Student: Let's work through a computed binder design against the NifU N-terminal domain-containing protein from Sulfurovum, a member of a family that helps assemble iron-sulfur clusters. The binder is an 87-residue minibinder.
Target sequence: MIEVKDFKTHGYNVTNEQAGMLNEHYHNPKNRWALQEYNARGIGRNPSNYGQFDLFLLIDDQGSIENVGYEFNGCPTISFVASIYTEEMKGTSLEEALKTAQVSLEEMAAQDNCEECTQMILLAFLGAYENYQNRKNNIDEEYGLKMIENNPSFANQTCG
Starting binder: GKFRFREYLQNPGFQELVPIAGILASQEEISDEDLASLARRAREKFGDDVEVEDVLLVLYVVVDEEELEEVERQLRRVVAEIEREEQ

Co-folded model of the target and the binder:
Amino acid sequence: MIEVKDFKTHGYNVTNEQAGMLNEHYHNPKNRWALQEYNARGIGRNPSNYGQFDLFLLIDDQGSIENVGYEFNGCPTISFVASIYTEEMKGTSLEEALKTAQVSLEEMAAQDNCEECTQMILLAFLGAYENYQNRKNNIDEEYGLKMIENNPSFANQTCG
Amino acid sequence: GKFRFREYLQNPGFQELVPIAGILASQEEISDEDLASLARRAREKFGDDVEVEDVLLVLYVVVDEEELEEVERQLRRVVAEIEREEQ
Repeated sequence: MIEVKDFKTHGYNVTNEQAGMLNEHYHNPKNRWALQEYNARGIGRNPSNYGQFDLFLLIDDQGSIENVGYEFNGCPTISFVASIYTEEMKGTSLEEALKTAQVSLEEMAAQDNCEECTQMILLAFLGAYENYQNRKNNIDEEYGLKMIENNPSFANQTCG
Repeated sequence: GKFRFREYLQNPGFQELVPIAGILASQEEISDEDLASLARRAREKFGDDVEVEDVLLVLYVVVDEEELEEVERQLRRVVAEIEREEQ
């Protein structure tokens, strides 16, 4: 195995251990399947390249994310980003996950970060959150849809 | 330690270069021209002081462990050639 030194770019160091964890997520992604049992579903969509990320959540009676699953097409790297994101949110409260998604999109916009794969993932969560609330309010909605052009955090940005 | 989602978002090198490297890694063969393009893009975006090791770390995310040693040799050869041509 080649030892790769810490990645020294603007921001933070990435160690060999961290790079190996990313490699593992890339080749063996976690949570990559549609759930049979779920009570929230969201879709993030990029009409420019027909990319789509489909997110399924099972929220328990305490408001925690008990299980997560996803399917997607497009972006070759979306699998490892989705794997990290969904594994981290499992077991957290839905409200904590919402705050993470909102802050993440705001930070991407503030940094002019237009990475579309990550945008689709975060938008899918926002769609799932709204879908969950709608289902709880007896609104018959199969999934919540969010499109990249409809993300207010990027309203003044040109991506790609 | 786990590599957290927010840490990925705070490293623009990974966010820009990893998707490109992933496309290259999905091909049956990574050409010298592909690696040269990746290396030039990294230097263009982040400055001429970007080292081979920085580009290799990006490739390490997407390349199978069995291929990494060969990809490193190929990348070092390609970068050395770029540097000779620019001098």
How does the starting design sit?

Tutor: First, a caution: the poses are modelled, and each effect comes from a structure prediction model's score for the interface, not from an experiment. In the starting pose, the binder's first two helices and its fourth carry most of the contact. Phe3 and Phe5 lie against a greasy patch of the target that includes Leu22, Ile84 and Leu122, and Tyr8 covers Phe80 and Val81. Arg6 forms a salt bridge with the target's Glu107. On helix 4, Leu57 packs against Phe7 and Val14, while the backbones of Tyr60 and Val61 hydrogen-bond to Asn23.

Student: Take p.Phe3Ile + p.Glu69Ala. Residue 3 is in the N-terminal loop, and 69 is on helix 5.

Tutor: This variant is predicted to bind more tightly, and it becomes the best design so far. The contacts don't explain why. Phe3 packs on the target's Gln18, Leu22 and Ile84, whereas Ile3 has no steady partner, and residue 69 has none before or after. Small gains appear elsewhere, such as binder Phe14 meeting Tyr12.

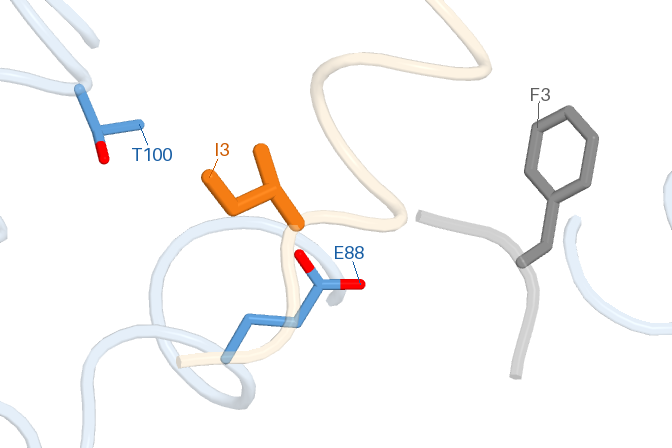
p.Phe3Ile, with the old side chain in gray, the new one in orange and target residues Glu88 and Thr100 in blue. These views use one predicted model apiece and draw its polar contacts as dashes; only those that persist from model to model count as bonds in the text.

Student: Next is p.Lys2Ala + p.Glu65Leu + p.Glu72Ile, one loop position and two on helix 5.

Tutor: Predicted affinity is lower, so the best design so far stands. Glu72 loses its salt bridge with the target's Lys5, and Glu65 loses its packing on Ile2. Ala2 only grazes Met21. Swapping a charged partner of Lys5 for a greasy side chain may be part of the cost, but the three substitutions can't be separated.

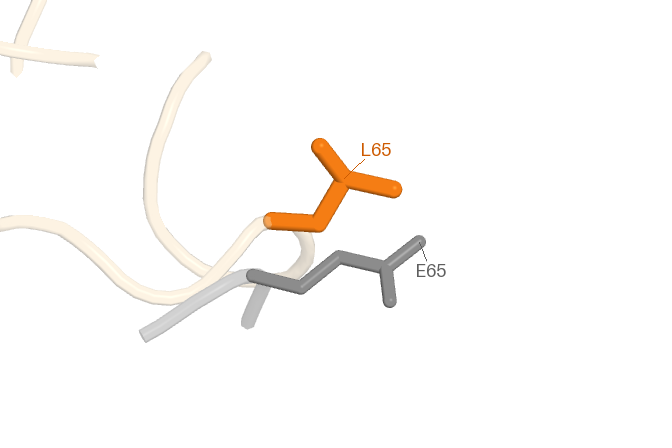
p.Glu65Leu, with no target residue close enough to be drawn.

Student: What about p.Val58Tyr + p.Tyr60Asp on helix 4?

Tutor: Predicted affinity is much lower, and the variant is dropped. In the best design so far, Val58 packs on the target's Tyr12. Tyr60 packs on Ile2, Ala19 and Gly20, and its side chain hydrogen-bonds to the backbone of Glu3, Val4 and Lys5. The model can't place the variant reliably, so there are no new contacts to read. A negative charge at 60 or extra bulk at 58 could be to blame.

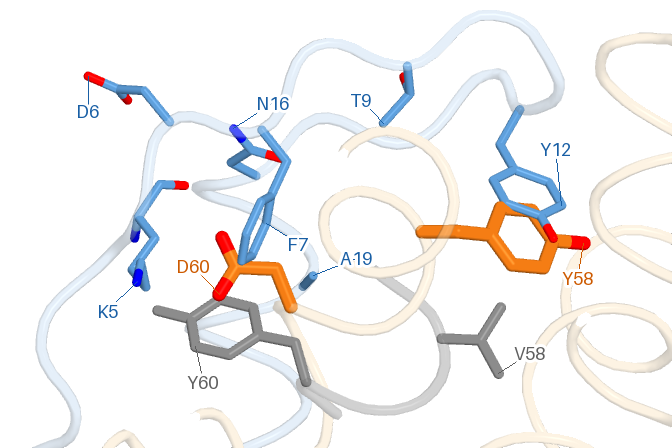
p.Val58Tyr and p.Tyr60Asp near target residues including Phe7, Tyr12 and Ala19.

Student: Then p.Gly22Trp + p.Leu56Phe, on helices 2 and 4.

Tutor: This one is predicted to bind much more weakly and isn't kept, even though Trp22 gains contacts. Gly22 merely brushes the target's Tyr26; Trp22 hydrogen-bonds to it and also packs on Pro76 and Thr77. Meanwhile residue 56 trades Phe7 for Ile2, and binder Phe14 loses Tyr12. Perhaps the added aromatic bulk disturbs its surroundings, but which substitution does the harm is unclear.

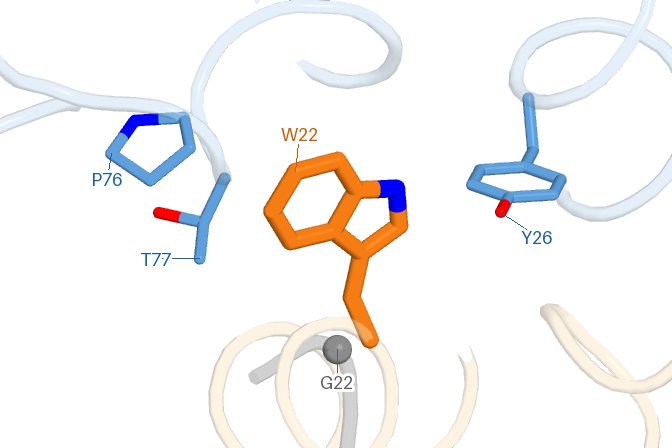
p.Gly22Trp beside target residues Tyr26, Pro76 and Thr77.

Student: p.Glu16Gln + p.Glu65Ala removes two negative charges, one on helix 2 and one on helix 5.

Tutor: Predicted affinity drops, and the best design so far is unchanged. Gln16 only grazes the target's Asn113, where Glu16 has no steady contact. Ala65 gives up the packing on Ile2, probably because it is too short to reach. Binder Asn11 also loses its contacts with Asn13 and Val14.

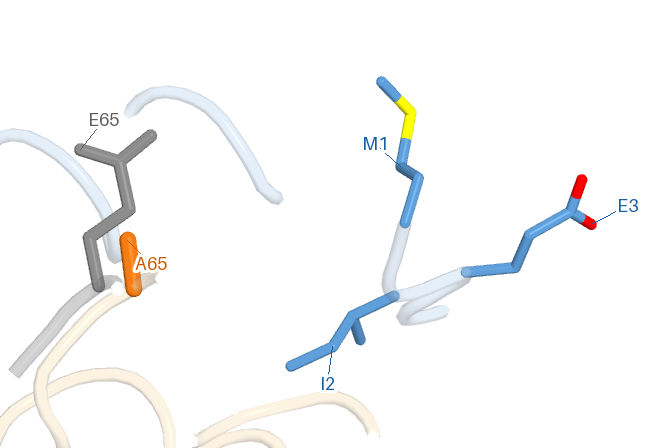
p.Glu65Ala near target residues Met1, Ile2 and Glu3.

Student: Now p.Asn11Met + p.Pro19Glu + p.Tyr60Ala: a loop residue, one on helix 2 and one on helix 4.

Tutor: Predicted affinity is higher, and this is the new best design so far. Asn11 hydrogen-bonds to the backbone of the target's Asn13 and packs on Val14; Met11 keeps only Val14, a greasy neighbour that suits it. Glu19 still packs on Thr77 but sits near Glu115, a like charge. Ala60 loses all of Tyr60's side-chain contacts yet keeps the backbone hydrogen bond to Asn23. So those side-chain contacts look dispensable, at least in this combination.

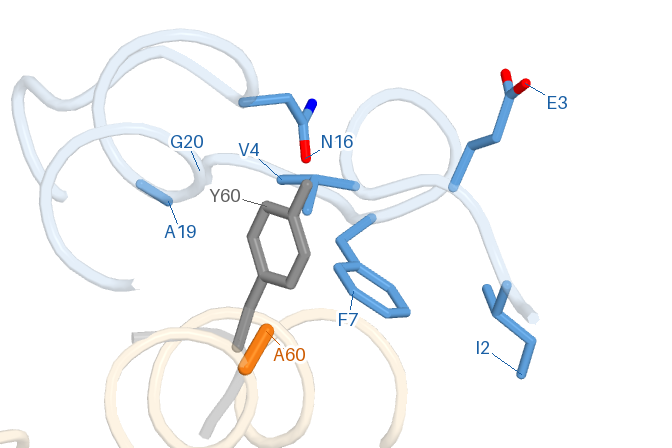
p.Tyr60Ala near target residues including Ile2, Val4, Ala19 and Gly20.

Student: How does p.Phe5Leu + p.Gln10Arg do, on helix 1 and in the loop after it?

Tutor: It is predicted to bind more weakly, so neither substitution is carried forward. Leu5 keeps the target's Tyr85 and the backbone hydrogen bond to Glu88 but loses Thr118 and Leu122. Arg10 gains a salt bridge with Glu107, which Gln10 barely reaches. The likely cost is Leu5, which is smaller than Phe and covers less of the greasy patch.

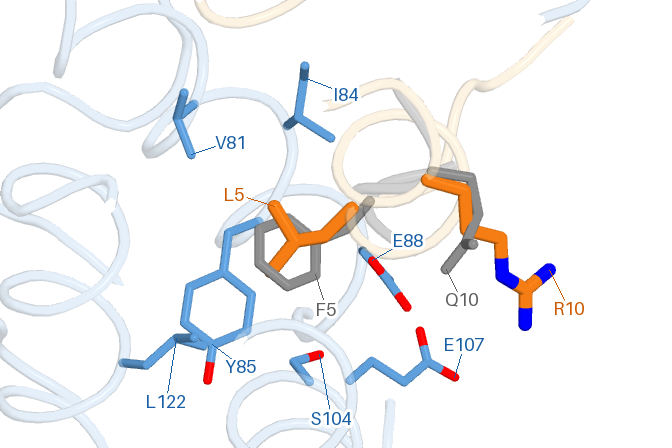
p.Phe5Leu and p.Gln10Arg near target residues including Tyr85, Glu88, Glu107 and Leu122.

Student: And p.Gln10Leu + p.Val61Ala + p.Glu72Ile?

Tutor: Predicted affinity falls a long way, and the variant is set aside. Val61, on helix 4, packs on the target's Ala19, Leu22 and Phe80, while Gln10 and Glu72 make only light contact. The variant has no dependable pose, so its contacts can't be compared. Trimming Val61 to Ala may hollow out a greasy contact, though the other two changes could also matter.

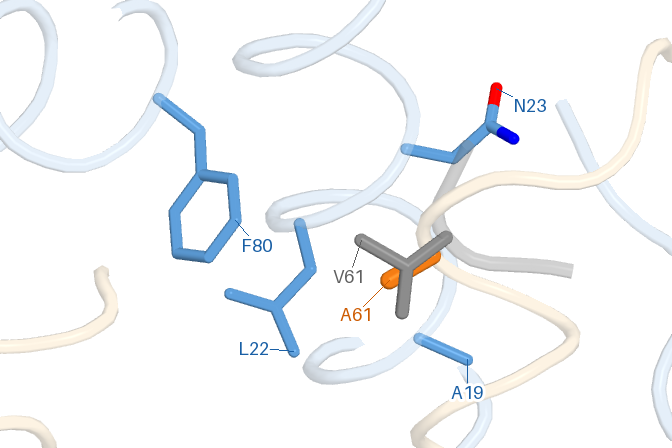
p.Val61Ala near target residues Ala19, Leu22, Asn23 and Phe80.

Student: p.Glu19Asp + p.Gly22Thr + p.Val50Tyr touches helix 2 twice and a loop once.

Tutor: Predicted affinity is essentially unchanged, so the best design so far stays. Asp19 hydrogen-bonds to the target's Thr77, where Glu19 packs, and is still close to Glu115. Thr22 gains a hydrogen bond to Tyr26. Residue 50 grazes His10 either way. Ile3 loses Ile84, which may offset the small gains.

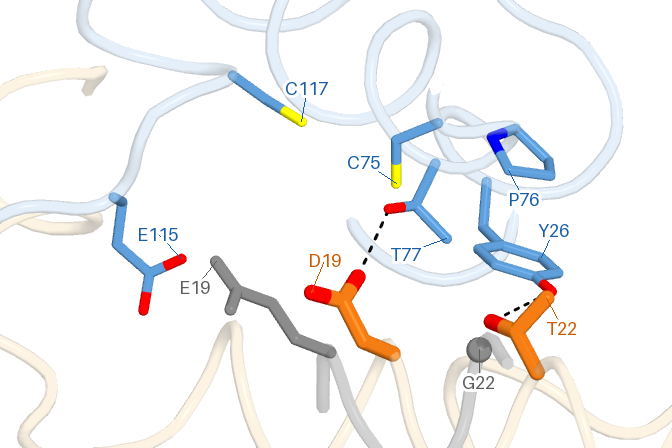
p.Glu19Asp and p.Gly22Thr near target residues including Tyr26, Thr77 and Glu115.

Student: What of p.Val62Ala + p.Glu65Thr, at the end of helix 4 and on helix 5?

Tutor: It is predicted to bind more weakly and is not kept. On paper little changes: residue 62 still packs on the target's Tyr26 and keeps its backbone hydrogen bond to His27, and residue 65 still packs on Met1. Ala is smaller than Val, so the packing on Tyr26 may be thinner, but the contact list doesn't settle it.

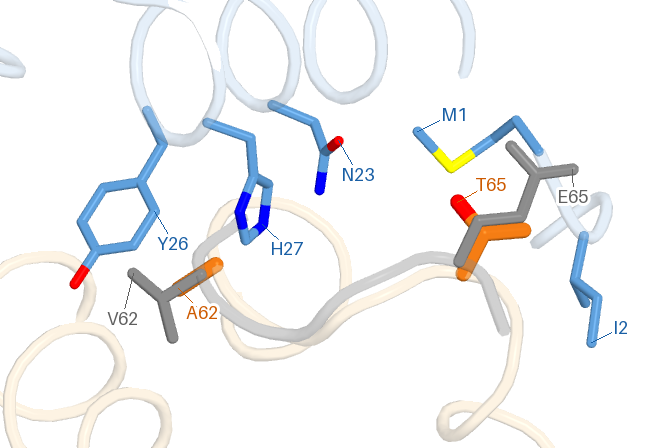
p.Val62Ala and p.Glu65Thr near target residues including Met1, Tyr26 and His27.

Student: p.Tyr8Met + p.Leu17Val + p.Leu56Tyr changes helices 1, 2 and 4.

Tutor: Predicted affinity is lower, and the best design so far holds. The contacts don't account for it. Met8 keeps the target's Leu22, Phe80 and Val81 and adds Ile84, Val17 gains Phe80, and Tyr56 stays on Phe7. The whole pose shifts, however, and Ile3 and Phe5 each lose a contact.

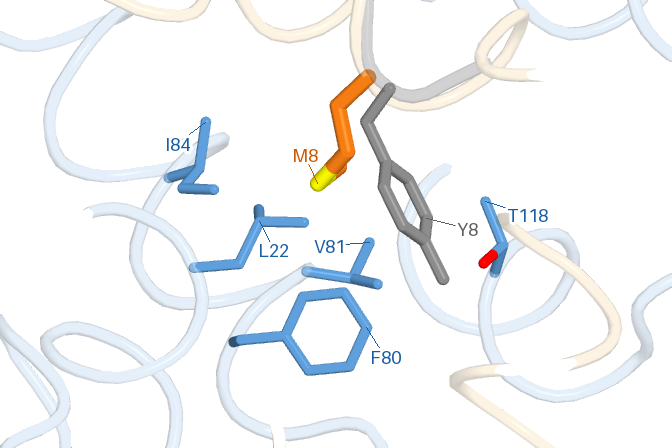
p.Tyr8Met near target residues including Leu22, Phe80, Val81 and Ile84.

Student: Then p.Leu17Ile + p.Leu56Phe, on helices 2 and 4.

Tutor: This variant is predicted to bind much more weakly, and it goes no further. Residue 17 has no steady contact before or after. Leu56 packs on the target's Phe7, while Phe56 moves to Val4. The larger ring may fit poorly beside Phe7; the earlier variant with Phe56 also loses that contact.

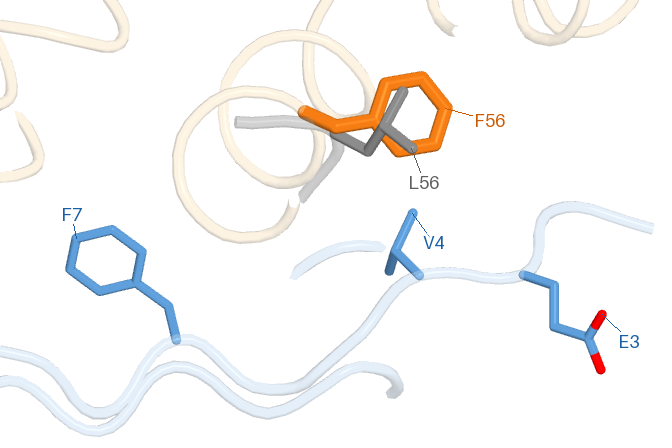
p.Leu56Phe near target residues Glu3, Val4 and Phe7.

Student: p.Arg6Lys + p.Leu9Val + p.Ile23Glu keeps the charge at 6, trims 9 and adds a charge at 23.

Tutor: Predicted affinity is lower, so all three are left behind. Lys6 has no steady contact, and Arg6's salt bridge with the target's Glu107 is gone. Val9 keeps Met108 but loses Ser104, while Glu23 still packs on Pro76. The lost charge pair is a plausible cause, though not an isolated one.

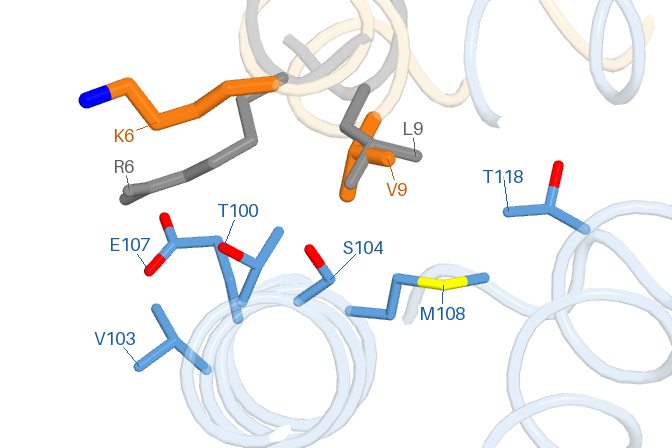
p.Arg6Lys and p.Leu9Val near target residues including Ser104, Glu107 and Met108.

Student: Arg10 returns in p.Lys2Pro + p.Gln10Arg, this time with a change in the N-terminal loop.

Tutor: This pair is predicted to bind more tightly and becomes the best design so far. Arg10 again forms a salt bridge with the target's Glu107, a sensible match of opposite charges. Pro2 only grazes Gln18 and Met21, but the backbone of neighbouring Gly1 now hydrogen-bonds to Gln18. The two contributions can't be divided.

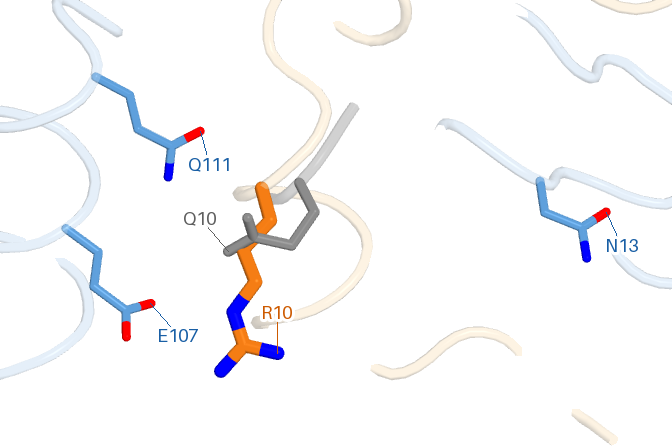
p.Gln10Arg near target residues Asn13, Glu107 and Gln111.

Student: Next, p.Gln15Thr + p.Phe46Met + p.Asp48Arg, on helix 2, on helix 3 and in a loop.

Tutor: Predicted affinity is higher again, and all three are carried forward. The contacts don't show why. Thr15 hydrogen-bonds to the target's Glu115 but gives up Gln15's bonds to Asn113 and Thr118. Met46 packs on Gly11 and Tyr12, fewer partners than Phe46 has, and Arg48 just grazes His10 and Gly11. The pose shifts, bringing Tyr8 onto Ile84 and Leu9 onto Ser104.

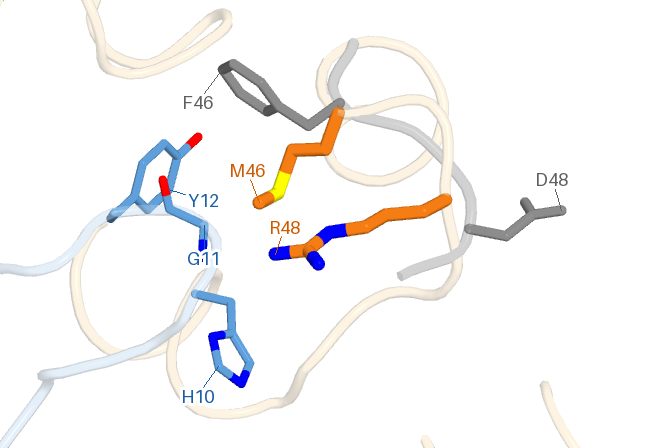
p.Phe46Met and p.Asp48Arg near target residues His10, Gly11 and Tyr12.

Student: And p.Tyr8Pro + p.Glu19Asp, on helices 1 and 2?

Tutor: Predicted affinity is much lower, and the best design so far stays in place. Tyr8 packs on the target's Phe80, Val81 and Ile84; Pro8 only grazes Tyr12 and Leu22. Asp19 holds Thr77 well, and it sits in an earlier variant that shows no net change, so Pro8 is the likelier culprit. It lacks the aromatic ring, and proline tends to disrupt helices.

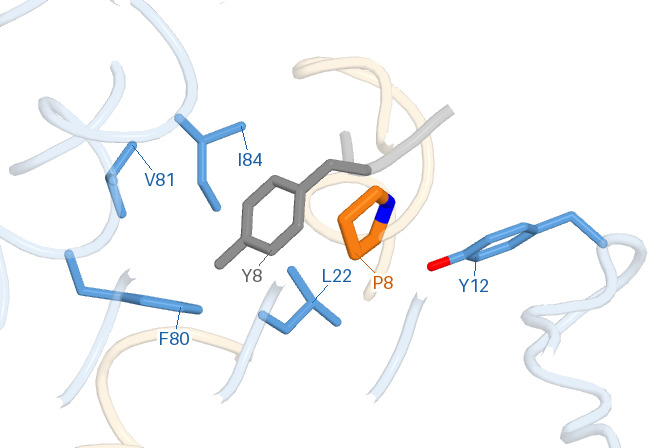
p.Tyr8Pro near target residues including Phe80, Val81 and Ile84.

Student: So which design is best overall?

Tutor: The one carrying p.Gln15Thr + p.Phe46Met + p.Asp48Arg on top of the earlier gains. Its predicted affinity is far higher than the starting design's, and its modelled interface is confident.
Final binder: GPIRFREYLRMPGFTELVEIAGILASQEEISDEDLASLARRAREKMGRDVEVEDVLLVLAVVVDEEELAEVERQLRRVVAEIEREEQ

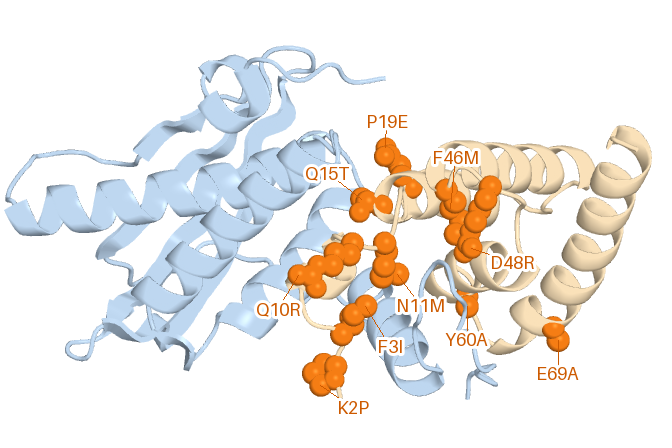
The whole final complex, with the target in pale blue, the binder in pale orange and the side chains that differ from the start as orange spheres.

Student: What does this target want from a binder?

Tutor: The predictions favor a greasy core with charges matched around it. Aromatic side chains at 5 and 8 suit the patch formed by the target's Phe80, Val81, Ile84, Tyr85 and Leu122; each replacement tried there scores lower, though always alongside other changes. Val61 and Val62 seem worth keeping against Leu22, Phe80 and Tyr26, and Leu56 against Phe7, where Phe and Tyr both do worse in combination.

Around that core, Arg6 and Arg10 suit Glu107, and Glu72 suits Lys5. Glu65 also looks worth keeping, since Leu, Ala and Thr all come with losses, although its contacts don't say why. Some positions are more forgiving: Ala is tolerated at 60, and Glu or Asp at 19.

What to avoid, on these predictions, is proline at 8, greasy replacements for Glu72, and probably Trp22 or the Tyr58 and Asp60 pair. More contacts alone are no guarantee: Trp22 adds several in a variant that scores far worse.